# Nanobody mutations against a PfkB domain-containing carbohydrate kinase

Target, a PfkB domain-containing protein from Bacillota: MSHIVVVGSCSMDLVVTSDKRPNAGETVLGKSFKTVPGGKGANQAVASARLGADVYMVGRVGDDAYGQDILSNLETQGVRTSYMKPVTEMESGTAHIILAEGDNSIVVVKGANNEVTPDYVREAFSTIDNIGMVLIQQEIPEETVEAVCAICKKKKSLSF

Starting nanobody: DVQLVESGGGLVHPGGSLRLSCAASGRTASKYDMGWFRQAPGKDREFVAAISRIDGDTYYADSVQGRFTISRDNDKNSVYLQMNSLKPEDTAVYYCAAGKHAFYIRRERNVDYWGRGTQVTVSS

A model of the two together, with the target as the first chain:
Amino acid sequence: MSHIVVVGSCSMDLVVTSDKRPNAGETVLGKSFKTVPGGKGANQAVASARLGADVYMVGRVGDDAYGQDILSNLETQGVRTSYMKPVTEMESGTAHIILAEGDNSIVVVKGANNEVTPDYVREAFSTIDNIGMVLIQQEIPEETVEAVCAICKKKKSLSF
Amino acid sequence: DVQLVESGGGLVHPGGSLRLSCAASGRTASKYDMGWFRQAPGKDREFVAAISRIDGDTYYADSVQGRFTISRDNDKNSVYLQMNSLKPEDTAVYYCAAGKHAFYIRRERNVDYWGRGTQVTVSS
Repeated sequence: MSHIVVVGSCSMDLVVTSDKRPNAGETVLGKSFKTVPGGKGANQAVASARLGADVYMVGRVGDDAYGQDILSNLETQGVRTSYMKPVTEMESGTAHIILAEGDNSIVVVKGANNEVTPDYVREAFSTIDNIGMVLIQQEIPEETVEAVCAICKKKKSLSF
Repeated sequence: DVQLVESGGGLVHPGGSLRLSCAASGRTASKYDMGWFRQAPGKDREFVAAISRIDGDTYYADSVQGRFTISRDNDKNSVYLQMNSLKPEDTAVYYCAAGKHAFYIRRERNVDYWGRGTQVTVSS
């Protein structure tokens, strides 16, 4: 069975619920807070693994507790993490989410996701064998998305 | 419920070499990355080296970079520390350490299991 390779972002989602969204300078009391491993790339890798695919995630995490938690979650979900290499002295990607008034507001800090570089993905693709499909998400540097597309043309692999 | 047993310590002259071994046992031993810390007399325990079981990535303290080499044998759940060009400053008790990810066990708080330690003495 061929591998699915997901190239994309990983983050920790910091989710706050409240009745209202604060205005500039305002303090509101929230109802609840939780952290959830996230990121468009990581979520797609987990979803693919749950459907029975053999999945590599190609991404980066930070030098922090969130990075360790993101890695552990991917491993628990059956995703291969050999190309989820931490970045020294850099924070993990985070998404700061306020759920209020029937909608959400999100601030994304890319952190280590900025280190998913063209050279990094080229190394991953030179090592991972038997690639049947490549999935890519846009929360990583645009030049990296272009590099993955170029690799897929050479290998005649499908991509999204 | 992971047990770590170190061996290979001893006395050596400055400039000499030693090879430390650590064998991990227990039902879940194969799921852990491993490394080494050391504690010199009167000092805090400090990181030395770690290696990933998954991709073989290695991490070294600056003080040992280029002189020490960590390696592993996944079939034996064992890691080895080849120590070359030894200096008196390397005199310490060396502890085997295990945790979930080699990168993160560079920090003592992320170590889940410790060995009992083996003495290394570098002296004229």

The target site spans a helix (Gly67, Gln68, Leu71, Ser72, Glu75) and neighbouring loops and strands, including Gly62, Asp63 and Thr81 to Thr88. Initially, the nanobody's CDR2 meets Ser82 and Lys85, while CDR3 covers the helix, Asp63, Pro86 and Thr88. Numbering is sequential along each chain.

All structures and binding outcomes here come from computation, not experiment. Each mutant is built on and compared with the current lead, initially the starting nanobody.

## H101Y

H101Y in CDR3 raises predicted affinity. His101 packs against target Gln68 and Leu71 and hydrogen-bonds to Ser72. The longer tyrosine keeps that packing, bonds to the Ser72 backbone and reaches Glu75, plausibly through its hydroxyl. Binder Arg53 also gains a salt bridge to Glu75, although Tyr104 loses its bond to the target's Gln68 backbone. This mutant becomes the current lead.

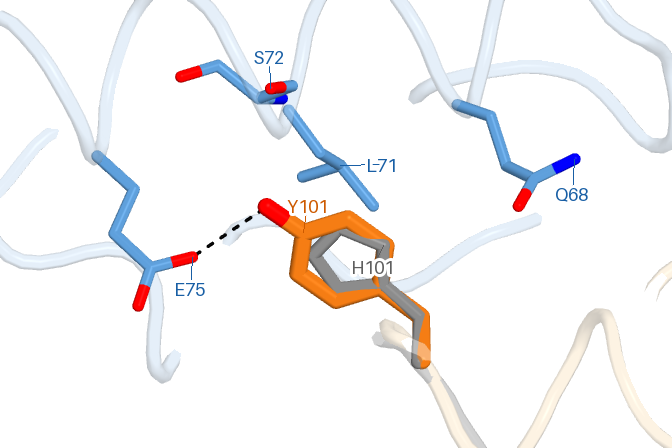
H101Y beside target Gln68, Leu71, Ser72 and Glu75, with the old side chain gray, the new one orange and target residues blue. Only one of the repeated predictions is pictured each time, with dashes for its possible hydrogen bonds; the text goes by what most predictions agree on, which may be fewer bonds.

## D55V/Y104L

With D55V/Y104L, predicted affinity falls sharply, and no reliable binding mode emerges. In the lead, CDR2 Asp55 pairs with target Lys85, while CDR3 Tyr104 bonds to the Gly62 backbone and rests against Asp63, Gly67, Gln68, Leu71 and Pro86. Valine lacks the charge and leucine the ring and hydroxyl, so either could be responsible.

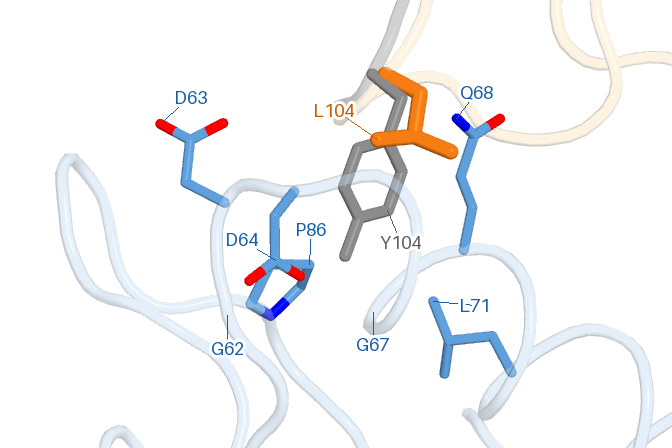
Y104L overlaid on the lead's pose, near target Gly62, Gly67, Gln68 and Pro86.

## I54P

Predicted affinity falls with I54P in CDR2. Ile54 lies against target Ser82, whereas proline makes no lasting contact. The binder's Arg53 bridge to Glu75 and Tyr101 packing on Ser72 also disappear, suggesting that proline's constrained backbone disturbs the loop's seating.

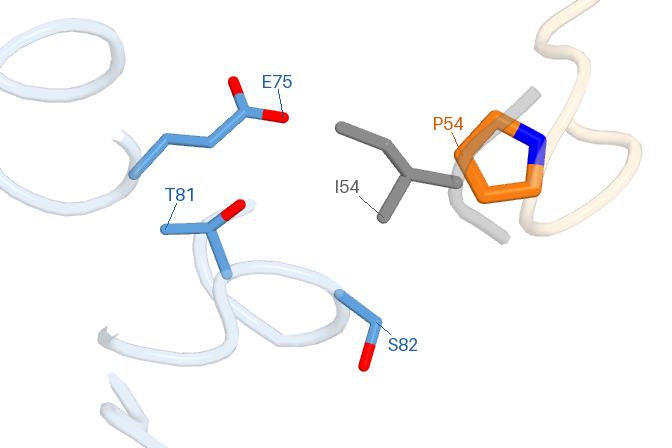
I54P near target Glu75, Thr81 and Ser82.

## Y101K

Y101K causes a steep fall in predicted affinity. The model cannot place this mutant with confidence. Although lysine could in principle pair with target Glu75, its flexible chain probably cannot replace a ring lying against Gln68, Leu71 and Ser72.

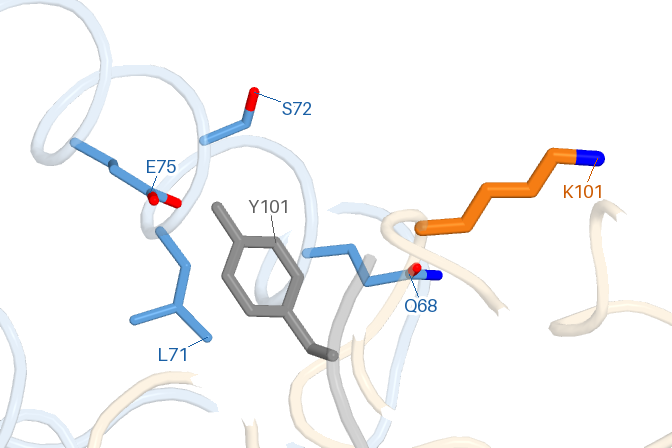
Y101K overlaid on the lead's pose, beside target Gln68, Leu71, Ser72 and Glu75.

## I54R/I105M

Predicted affinity rises with I54R/I105M. Arg54 trades isoleucine's contact with target Ser82 for a Glu75 salt bridge and hydrogen bonds to Thr81's backbone and side chain. Binder Tyr101 stops packing on Ser72. CDR3 position 105 has no stable target contact before or after, which points toward arginine, but neither mutation is tested alone. Both enter the current lead.

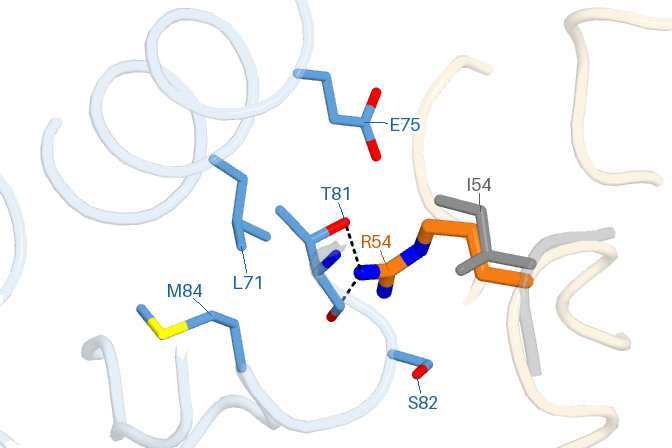
I54R among target Leu71, Glu75, Thr81, Ser82 and Met84.

## F103Y/R107K

The CDR3 pair F103Y/R107K brings a large fall in predicted affinity. Phe103 packs against target Asp63, Pro86 and Thr88; tyrosine keeps the first two contacts and hydrogen-bonds to Asp63 and Thr88. Lys107, however, loses arginine's Asp63 salt bridge, and binder Arg54 releases Thr81. These losses may outweigh the new bonds, though the two mutations' effects cannot be separated.

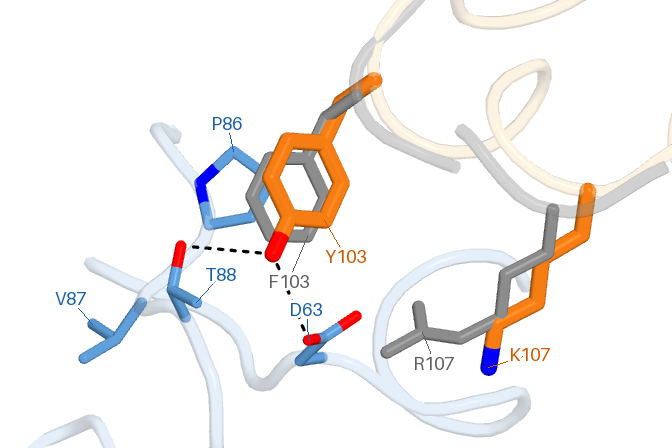
F103Y/R107K beside target Asp63, Pro86 and Thr88.

## R53K

For R53K in CDR2, predicted affinity rises. Arg53 bridges to target Glu75, while lysine has no persistent contact. Neighbouring Arg54, however, now packs against target Leu71 and Thr81 and bonds to the Met84 backbone. Removing a second arginine from Glu75 may let Arg54 settle more closely. The mutation joins the current lead.

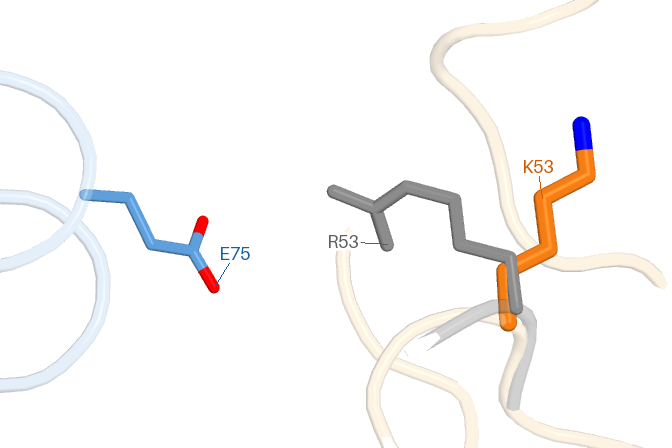
R53K near target Glu75.

## N110T

N110T in CDR3 lowers predicted affinity. Asn110 hydrogen-bonds to target Gln68, which the shorter, branched threonine only grazes, and binder Arg54 loses its packing on Leu71. The amide's reach seems useful here.

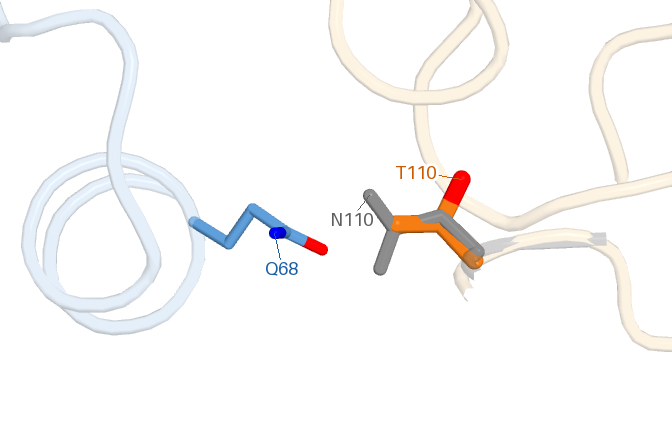
N110T near target Gln68.

## Y104T

Predicted affinity falls steeply with Y104T, and the binding mode becomes uncertain. Threonine has a hydroxyl but is probably too short to reproduce tyrosine's bond to the target's Gly62 backbone or fill the space between Asp63, Gly67, Gln68 and Pro86.

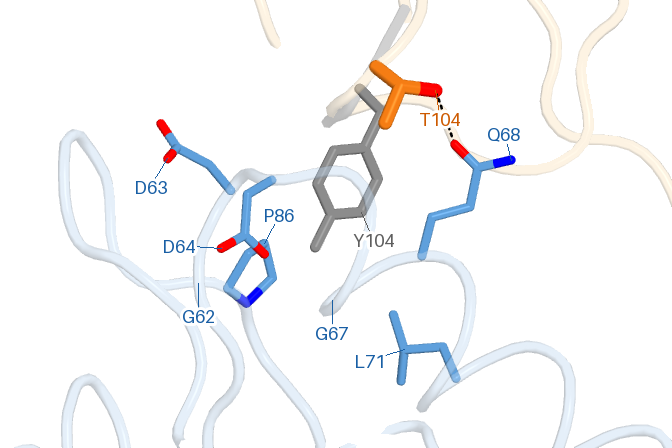
Y104T among target Gly62, Asp63, Gly67, Gln68 and Pro86.

## R54K/Y101W

Combining R54K and Y101W makes predicted affinity fall. Lys54 retains the salt bridge to target Glu75 but loses arginine's packing and its bonds to the Thr81 and Met84 backbones. Trp101 still lies against Leu71 and Glu75, without tyrosine's hydrogen bonds. Charge and ring bulk together appear insufficient, though each mutation's share is unknown.

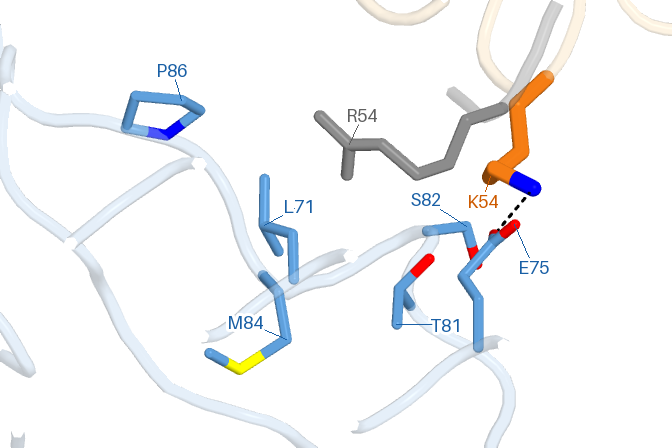
R54K among target Leu71, Glu75, Thr81 and Met84.

## N110E

With N110E, the fall in predicted affinity is large. The nanobody docks differently, with Glu110 bridging to target Lys85 instead of bonding to Gln68. A new salt bridge in another pose evidently need not compensate for the original interface.

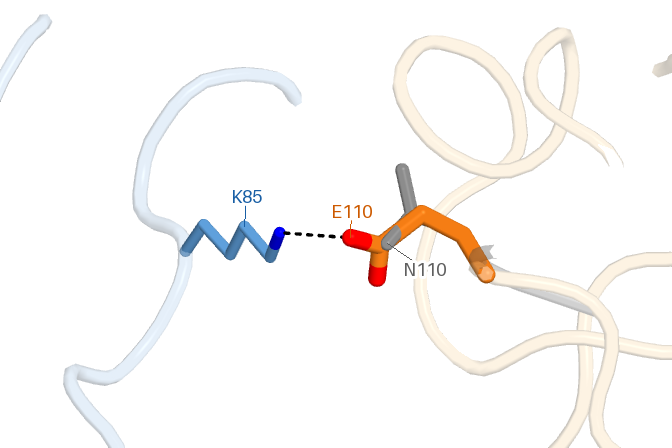
N110E near target Lys85, with the previous binder overlaid on the new pose.

## Y101W/Y104I

Y101W/Y104I sharply lowers predicted affinity, leaving no dependable pose. Both tyrosine hydroxyls are gone, along with the ring that packs between target Gln68 and Pro86. Trp101 still docks in the R54K/Y101W mutant, so suspicion falls more on Ile104.

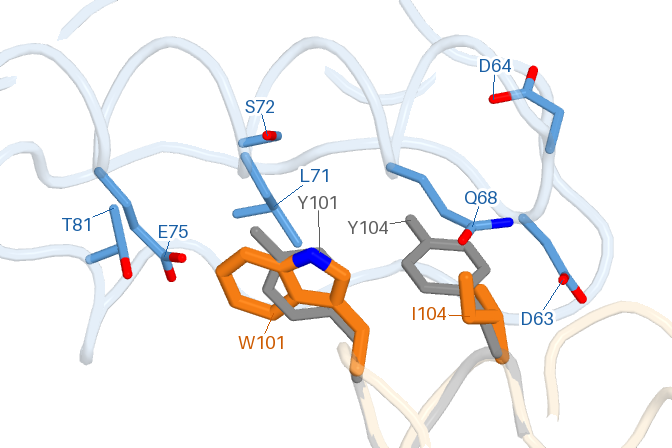
Y101W/Y104I overlaid on the lead's pose, near target Asp63, Gln68, Leu71 and Glu75.

## R54S/Y101F

Predicted affinity falls substantially for R54S/Y101F. Ser54 keeps none of arginine's contacts. Phe101 packs along target Gln68, Leu71, Ser72 and Glu75 but forms neither of tyrosine's hydrogen bonds. Glu75 thus loses both polar partners, a likely cost that cannot be assigned to one mutation.

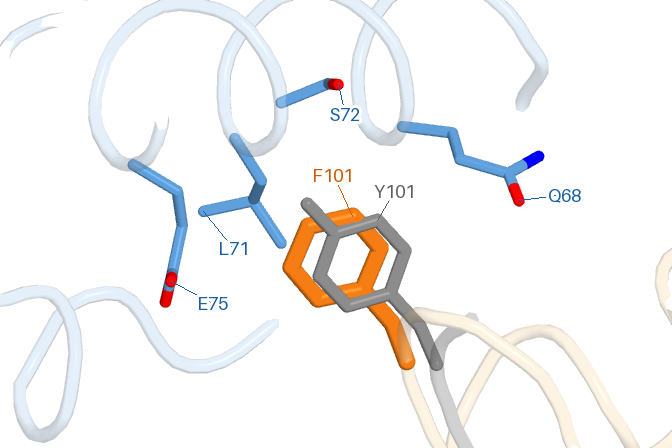
Y101F beside target Gln68, Leu71, Ser72 and Glu75.

## Y101L

Y101L produces a large fall in predicted affinity. Leucine packs against target Gln68 and Leu71 but loses the bonds to Ser72 and Glu75, while binder Tyr104 regains its bond to the Gln68 backbone. Hydrophobic contact alone seems inadequate on this partly polar helix.

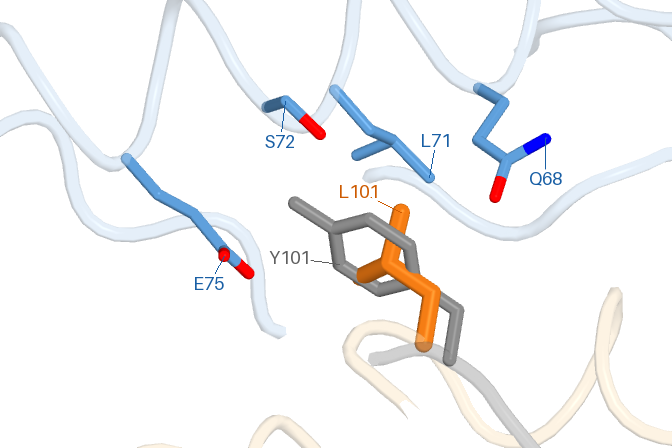
Y101L beside target Gln68, Leu71, Ser72 and Glu75.

## K100H

With K100H in CDR3, predicted affinity falls markedly and no convincing pose remains. Lys100 has no consistent target contact, so the contacts do not explain this result. An effect on loop shape or local charge is possible.

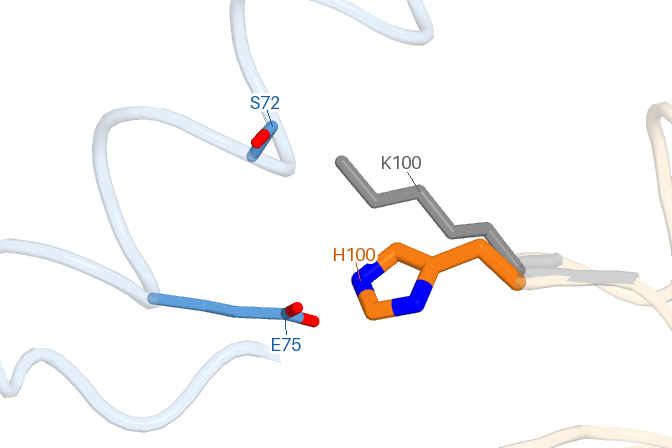
K100H overlaid on the lead's pose, near target Ser72 and Glu75.

## Final design and target preferences

The best design carries R53K/I54R/H101Y/I105M, with a confidently modelled interface and predicted affinity far above the start.

Final nanobody: DVQLVESGGGLVHPGGSLRLSCAASGRTASKYDMGWFRQAPGKDREFVAAISKRDGDTYYADSVQGRFTISRDNDKNSVYLQMNSLKPEDTAVYYCAAGKYAFYMRRERNVDYWGRGTQVTVSS

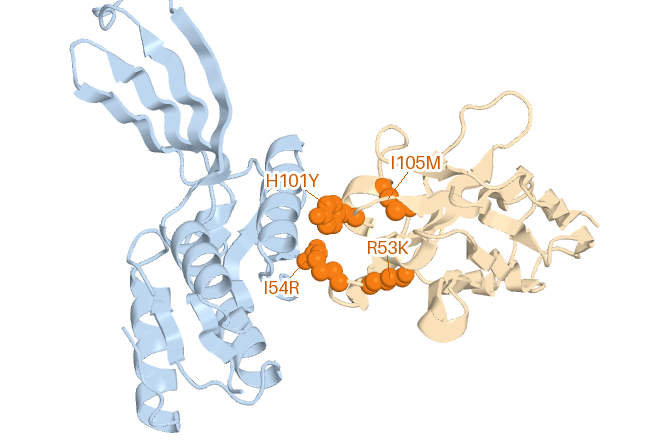
The final complex, with the target pale blue, the binder pale orange and mutated side chains as orange spheres.

The predictions favor side chains that combine packing with hydrogen bonding. Binder Tyr101 covers target Leu71 while bonding to Ser72 and Glu75, and Tyr104 packs between the helix and Pro86 while bonding to Gly62. Arg54 links target Glu75 to the Thr81 and Met84 backbones, apparently best with lysine at binder position 53.

Around these, the modelled interface pairs binder Asp55 and Asp57 with target Lys85, and Arg106 and Arg107 with Asp63. Binder Phe103 lies against Pro86 and Thr88, and Asn110 offers an amide to Gln68. Several of these positions are never varied alone, and the value of Met105 is unresolved.

The predictions argue against replacing either tyrosine, putting proline at 54 or histidine at 100, and exchanging Asn110 for threonine or glutamate. Mutants with lysine replacing Arg54 or Arg107 also fare worse, although each carries a second mutation.